# Nanobody mutations against a sigma-70 region 2 protein

The target is an RNA polymerase sigma-70 region 2 domain-containing protein from Mucilaginibacter.

Target sequence, possibly one domain of the protein: MKTTPAEQELIKAIARRDVAGAASLYDQYAGKLFKIICCSIADQQLAVAVLEETMLYIWNNCKDYHKQDSRLLLWMAGVARQMARKRVQSQQGSA

Starting nanobody, numbered sequentially along the chain: QVQLQESGGGLVQPGGSLTLSCAASGYTSSTYSRGWFRQAPGKENEGVAAILLSSGGTTYADSVKGRFTISRDNAKDTVYLRMNSLKPEDTAIYYCASGRFVIFTGGRDAYWGQGTQVTVSS

Folding the sequences together gives this model.
Amino acid sequence: MKTTPAEQELIKAIARRDVAGAASLYDQYAGKLFKIICCSIADQQLAVAVLEETMLYIWNNCKDYHKQDSRLLLWMAGVARQMARKRVQSQQGSA
Amino acid sequence: QVQLQESGGGLVQPGGSLTLSCAASGYTSSTYSRGWFRQAPGKENEGVAAILLSSGGTTYADSVKGRFTISRDNAKDTVYLRMNSLKPEDTAIYYCASGRFVIFTGGRDAYWGQGTQVTVSS
């Protein structure tokens, strides 16, 4: 799979670490990532918190994305699923 | 409504340290994030650091990484910015913002404090 021009521009925006990069990540992907998270998390307030954790992880760790392995969206979706799974496991384990 | 009060600003020599505080009163939410932004004269507002109140996850601008540390005390509804190795370019008014996705929206729809001045000068 190949990284699209739009994905390449987002990676550059995140690398600049400025307000425009943060806004671009939010505006383009927050809704998509939220839908993914809601597949595992019915509580809307919890899903919103997990979304922000997911976006923070992507923001901080975009260097861990390997464009040869997958499209950027697929990598971000994986992060979202992992964050959602961790939160569900934490709730089950805290009992 | 949430009110945010920054404190801890002041005049310090290069290489010095300061700790800013951002105390919230009124409505608060453990699912909010809180961020520090700064604005120097003639420059655009810049995100400095942010923390998620629920998880403690943080992020920093590259210009402050390794020198600044954001932390939280949820029991006191207070967020701190410990600033070490201060440089003249850190001179700015520092603003606290609280809401959802603060760093990602530039504080759009966030609650904002009135700011605290930090001046780094010999």

Every structure and binding outcome described here is computed rather than measured.

## Round 1: F101L

The starting design is the first reference. Its Phe101, in CDR3, rests against target Tyr26, Val48, Leu51, Glu52 and Met55, and its backbone hydrogen-bonds to Glu52. Replacing it with leucine is predicted to be very harmful.

The variant has no reliable placement on the target. Leucine probably covers less surface than the ring while offering no polar group in compensation.

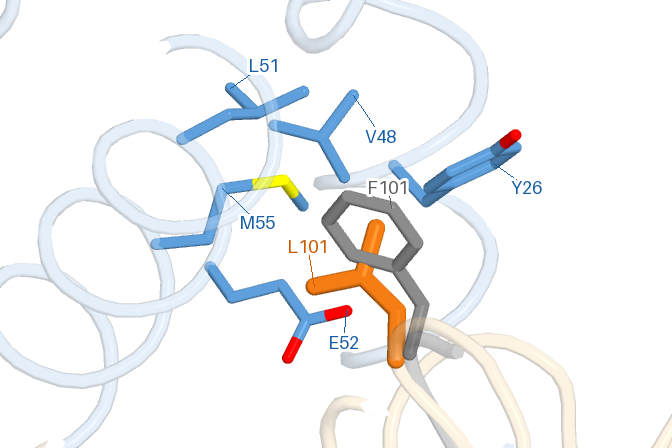
F101L beside target Tyr26, Val48, Leu51, Glu52 and Met55, with the old side chain gray, the new one orange and target residues blue. Dashes in these pictures mark polar contacts in a single prediction; the discussion ignores those that don't recur across predictions.

## Round 2: G57D+F101N+F104W

Binder Gly57, in CDR2, grazes target Leu56, and Phe101 sits as before. Binder Phe104, in CDR3, lies against target Ala22, Tyr26, Met55, Leu56 and Trp59. Predicted binding is greatly improved, and this variant becomes the reference.

Asp57 only brushes target Glu53 and Leu56. Asn101 stays against Tyr26, Glu52 and Met55, keeps the backbone bond and adds a side-chain hydrogen bond to Glu52, a natural partner for an amide. Binder Ser33 meanwhile loses its bond to that glutamate.

Trp104 leaves Leu56 but extends to target Ile14, Leu25 and Ile58, and hydrogen-bonds to the backbones of Ala23 and Met55. Both CDR3 changes look plausible as contributors, but the credit cannot be divided among the three mutations.

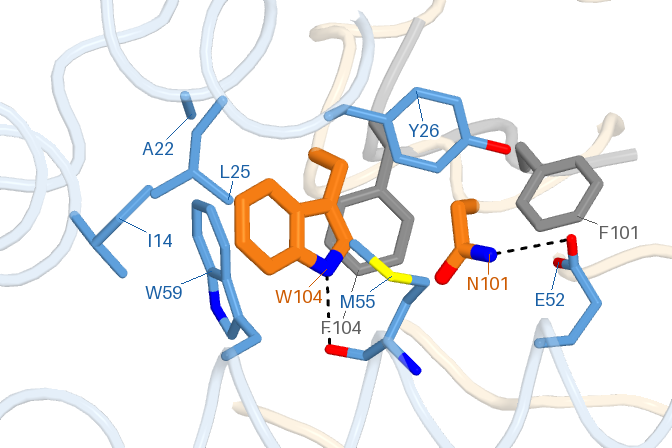
F104W and F101N with target Ile14, Ala22, Leu25, Tyr26, Glu52, Met55 and Trp59.

## Round 3: S54K

Ser54, in CDR2, makes only glancing contact with target Ala49 and Glu53. With lysine there, predicted binding is essentially unchanged, and the reference stays.

Lys54 brings its positive charge near target Arg87, and binder Thr59 loses a hydrogen bond to target Trp59. Neither appears costly, perhaps because a lysine at the interface edge can turn toward solvent.

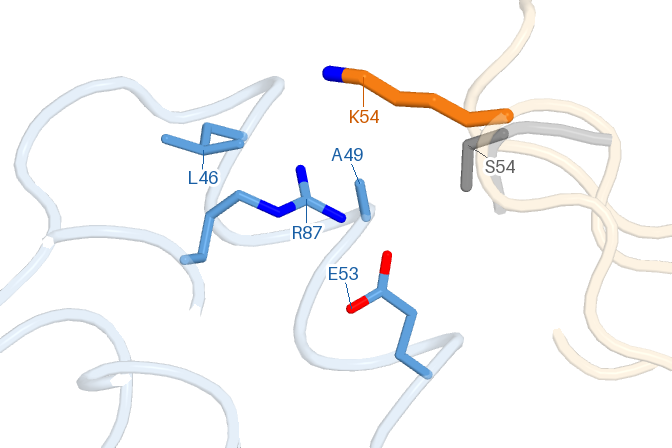
S54K near target Ala49, Glu53 and Arg87.

## Round 4: L52I+I103L+R108T

Binder Leu52, in CDR2, contacts target Glu52, Glu53 and Leu56. In CDR3, Ile103 touches target Trp59, and Arg108 forms a salt bridge with target Asp27. Together the mutations give a large predicted loss and are dropped.

No dependable complex emerges. Threonine cannot replace the salt bridge, and swapping leucine and isoleucine moves a branch point, which can spoil a close fit. Any of these could be responsible.

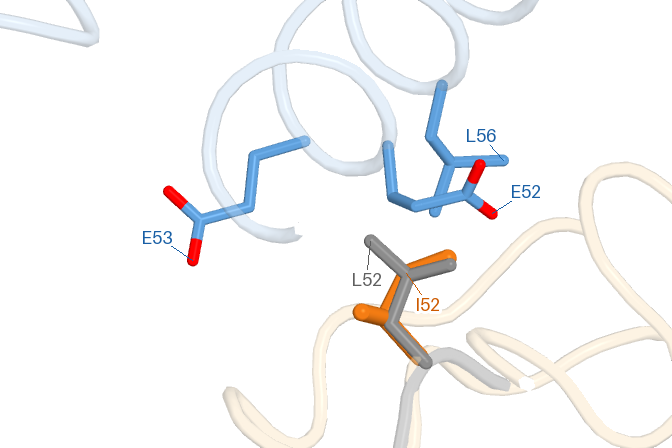
L52I laid onto the reference pose, with target Glu52, Glu53 and Leu56.

## Round 5: T58L+W104F+G106M

Binder Thr58 hydrogen-bonds through its backbone to target Asn60, Trp104 occupies the hydrophobic patch around target Tyr26, Met55 and Trp59, and Gly106 skims target Val19. Predicted binding is sharply reduced, so the reference holds.

The variant's position is uncertain. Phenylalanine already fitted at 104 in the starting design, which casts some suspicion on the added bulk at 58 or 106, though neither is tested alone here.

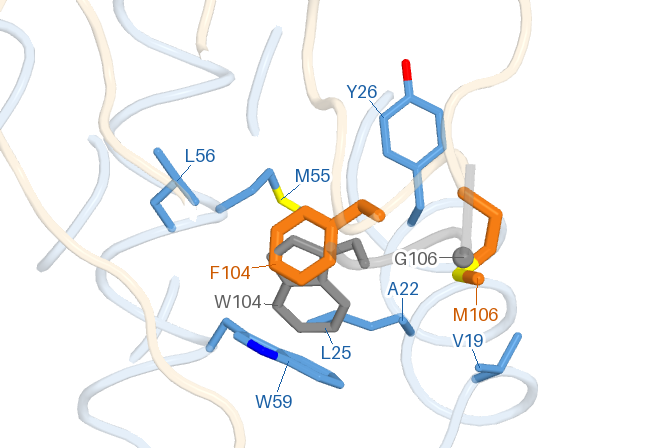
W104F and G106M with target Val19, Tyr26, Met55, Leu56 and Trp59.

## Round 6: D57N+R100N+T105P

Binder Asp57 lightly touches target Glu53 and Leu56. In CDR3, Arg100 lies against target Val48 and Glu52, and Thr105 against Tyr26. This set is predicted to be strongly harmful and is discarded.

There are no trustworthy new contacts to inspect. Asparagine removes a positive charge beside target Glu52, and proline restricts the loop's backbone, so there is more than one possible cause.

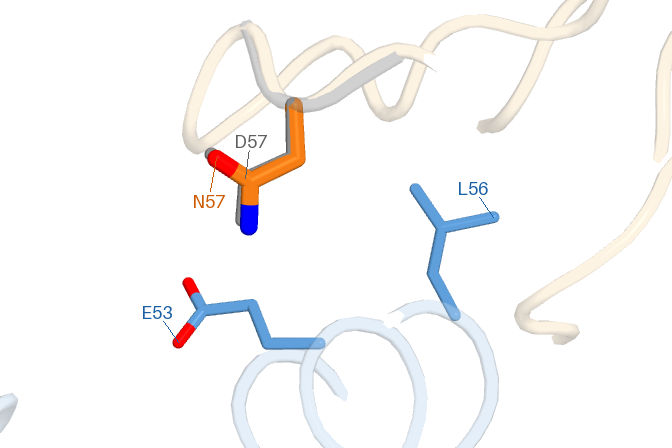
D57N laid onto the reference pose, with target Glu53 and Leu56.

## Round 7: G106S

Gly106, in CDR3, has only a faint contact with target Val19. Serine here produces a large predicted loss, and glycine stays.

The nanobody no longer settles convincingly on the target, which so slight a contact does not explain. The loop may need backbone angles that favor glycine, or there may be no room for a side chain. Either would also fit the result with methionine in round 5.

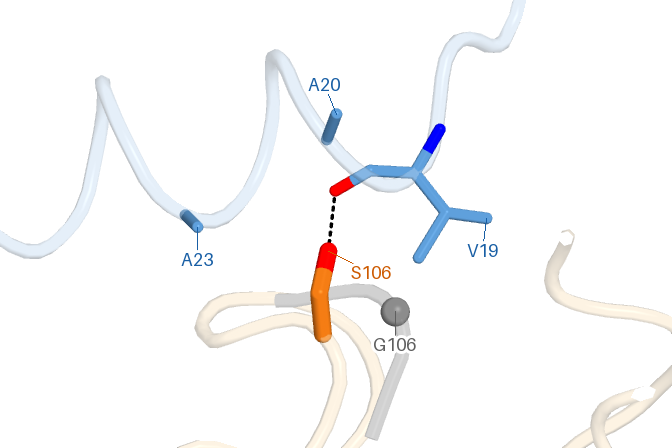
G106S near target Val19, Ala20 and Ala23.

## Round 8: T31N+N101F+W104Y

Thr31, in CDR1, touches target Val48. Binder Asn101 hydrogen-bonds to target Glu52, and Trp104 sits in the hydrophobic patch. Predicted binding is much reduced, and the reference is kept.

No clear binding mode remains. Phenylalanine gives up the amide's hydrogen bond, while the other mutations place more polar groups against nonpolar surface. Because they come together, this is not a clean comparison of asparagine and phenylalanine at 101.

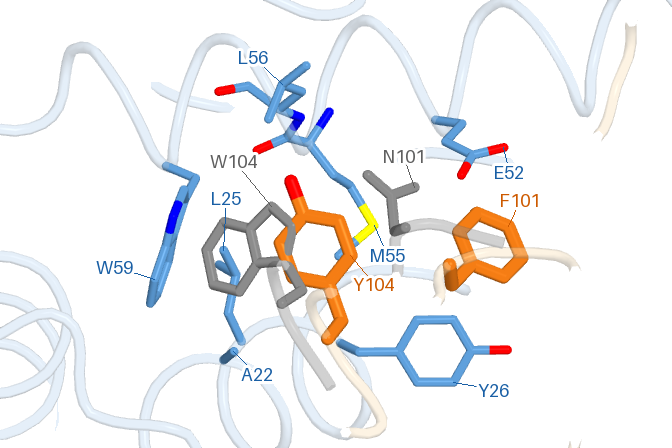
W104Y and N101F with target Tyr26, Glu52, Met55, Leu56 and Trp59.

## Round 9: S54G

Binder Ser54 sits at the fringe of the interface, by target Ala49 and Glu53. Removing its side chain is predicted to be harmless but brings no gain, so serine remains.

Gly54 makes no persistent contact with the target. Since lysine was also tolerated, this side chain seems to contribute little.

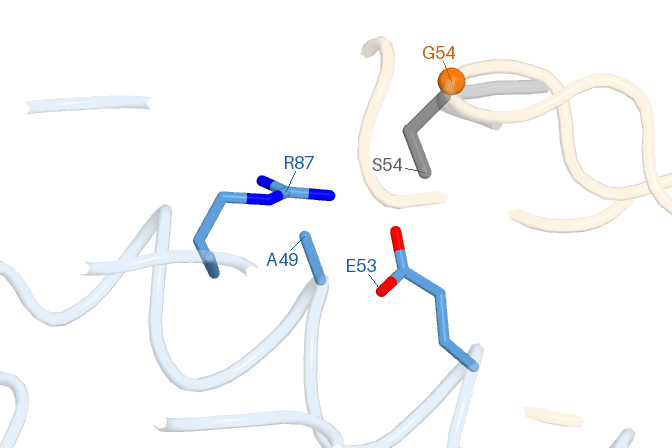
S54G near target Ala49, Glu53 and Arg87.

## Round 10: N101K+I103Y+G106F

In CDR3, Asn101 bonds to target Glu52, Ile103 leans on target Trp59, and Gly106 lies near target Val19. The combination is predicted to be very harmful and is not carried forward.

The modelled complex is unreliable. Lysine could in principle pair with the glutamate, but all three mutations enlarge one loop. Given that even serine was costly at 106, phenylalanine there might account for the loss by itself.

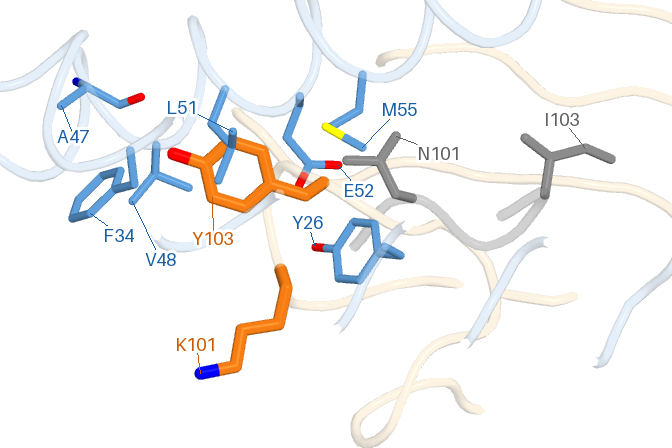
N101K and I103Y laid onto the reference pose, with target Tyr26, Val48, Leu51, Glu52 and Met55.

## Round 11: T31V+S55K+R108G

Binder Thr31 contacts target Val48, Ser55 rests against target Glu53, and Arg108 pairs with target Asp27. The result is a steep predicted loss, leaving the reference in place.

Lysine near a glutamate looks attractive, but no credible pose is found to show such a pairing. As in round 4, the Arg108 salt bridge is removed, which suggests it matters without isolating it.

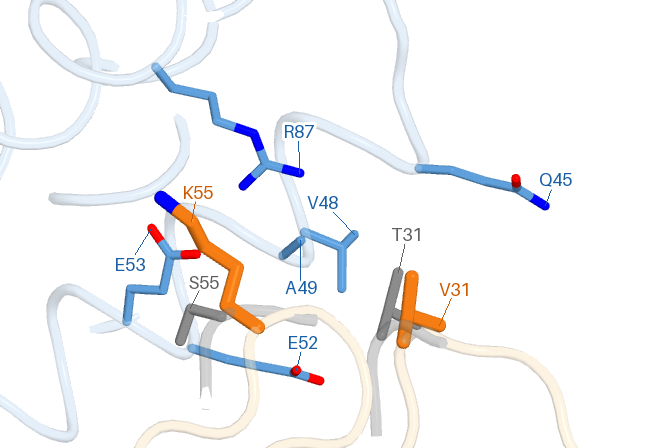
S55K and T31V with target Val48, Ala49, Glu52, Glu53 and Arg87.

## Round 12: W104I

Binder Trp104 spans target Ile14, Ala22, Leu25, Tyr26, Met55, Ile58 and Trp59, with hydrogen bonds to the target backbone. Isoleucine in its place is predicted to be helpful, and the variant becomes the reference.

Ile104 covers a smaller area, made up of target Tyr26, Met55, Leu56 and Trp59, and the tryptophan's hydrogen bonds disappear. Binder Arg100 trades target Val48 for Tyr26, and Asn101 gains a bond to the backbone of Glu52. Binder Thr59 loses touch with target Trp59, and framework Lys65 moves near the like-charged target Arg17.

A compact hydrophobic side chain may let the rest of CDR3 seat better. A wider spread of contacts need not mean stronger predicted binding.

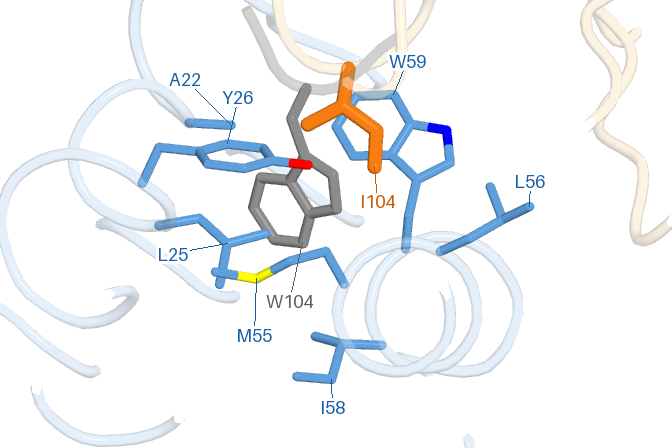
W104I among target Ala22, Leu25, Tyr26, Met55, Leu56, Ile58 and Trp59.

## Round 13: T58M+T59L+R100Y

Binder Thr58 and Thr59 hydrogen-bond to target Asn60, through backbone and side chain respectively, and Thr59 also touches Leu56. Binder Arg100 lies against target Tyr26 and now forms a salt bridge with Glu52. Predicted binding is heavily reduced, and the mutations are rejected.

The variant lacks a well-defined pose. Leucine cannot supply threonine's hydroxyl, nor tyrosine arginine's charge, so lost polar pairings are a likely, though unseparated, cause.

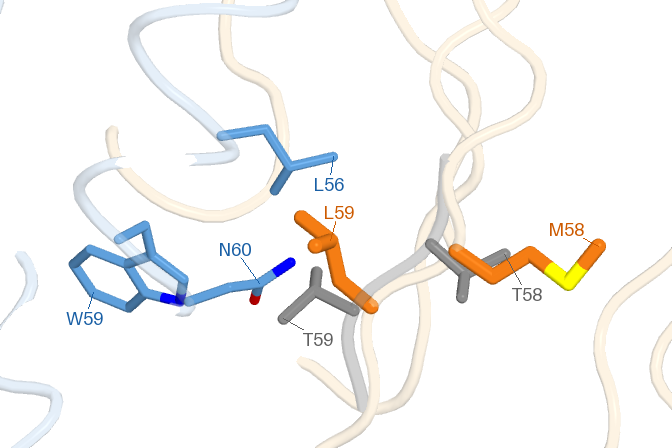
T59L and T58M laid onto the reference pose, with target Leu56, Trp59 and Asn60.

## Round 14: L52F

Binder Leu52 nestles against target Glu52, Glu53 and Leu56, along one helix. Phenylalanine causes a large predicted loss, so leucine stays.

The nanobody cannot be placed with confidence. A rigid ring is probably too bulky for this spot, and a need for leucine's particular shape would also fit the isoleucine variant in round 4.

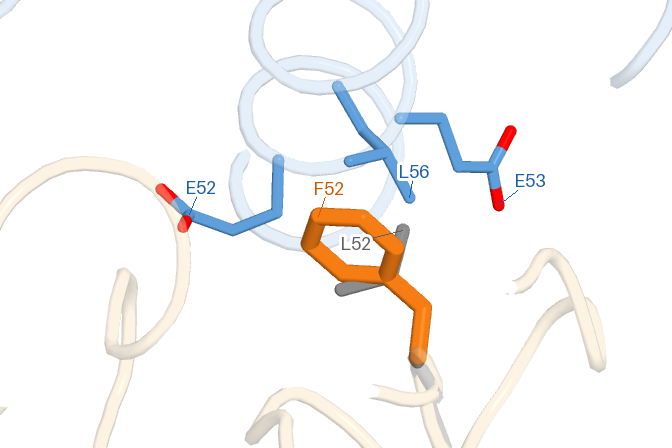
L52F laid onto the reference pose, with target Glu52, Glu53 and Leu56.

## Round 15: T105S

Binder Thr105 sits against target Tyr26. Serine, which lacks only a methyl group, is predicted to be very harmful, and the reference stands.

Ser105 has no lasting target contact. Binder Arg100 also loses Tyr26, and Asn101 loses the bond from its backbone to target Glu52. The methyl group seems to help brace the loop against the tyrosine.

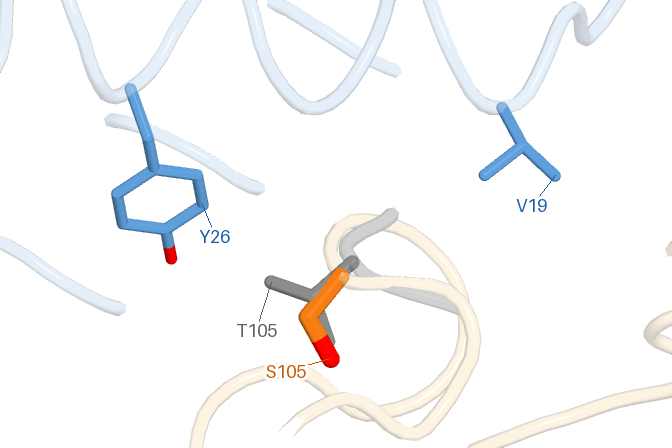
T105S near target Val19 and Tyr26.

## Round 16: T58G

Binder Thr58 reaches target Asn60 through a backbone hydrogen bond. With glycine, predicted binding is about unchanged, and the reference keeps threonine.

Gly58 makes the same bond, which likely explains why the side chain is dispensable. Whether larger residues fit remains open, since leucine and methionine appeared only alongside other mutations.

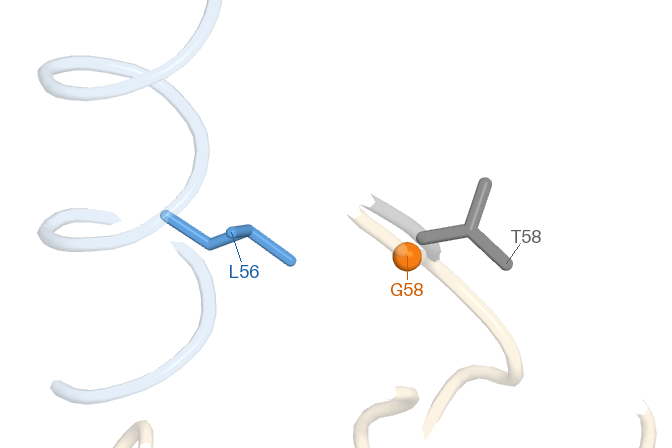
T58G near target Leu56.

## The resulting design

The best design comes from round 12 and carries G57D+F101N+F104I relative to the start. Its interface is confidently modelled, and its predicted binding is greatly improved over that of the starting nanobody.

Final sequence: QVQLQESGGGLVQPGGSLTLSCAASGYTSSTYSRGWFRQAPGKENEGVAAILLSSGDTTYADSVKGRFTISRDNAKDTVYLRMNSLKPEDTAIYYCASGRNVIITGGRDAYWGQGTQVTVSS

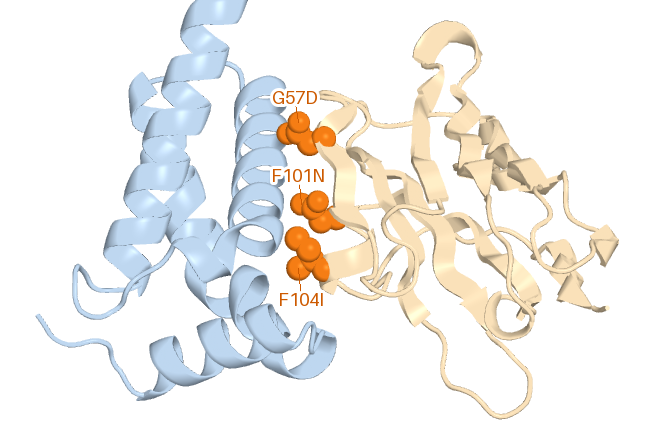
The whole final complex, with the target pale blue, the binder pale orange and side chains that differ from the start as orange spheres.

## What this target wants from a binder

The predictions favor a CDR3 fitted closely around target Tyr26 and Glu52. At binder position 104, they prefer compact, hydrophobic isoleucine to tryptophan against target Tyr26, Met55, Leu56 and Trp59. Single mutations also support threonine at 105, glycine at 106 and, in CDR2, leucine at 52.

Polar partners complete the modelled interface. Binder Asn101 hydrogen-bonds to target Tyr26 and Glu52, Arg100 and Arg108 form salt bridges with target Glu52 and Asp27 respectively, and Thr59 bonds to target Asn60. These look worth keeping, although their individual contributions, like that of Asp57, are not isolated.

Binder position 54 tolerates lysine or glycine, and 58 can bond through its backbone alone. The predictions argue against a side chain at 106, phenylalanine at 52, serine at 105 and leucine at 101, even though several of these look like mild changes.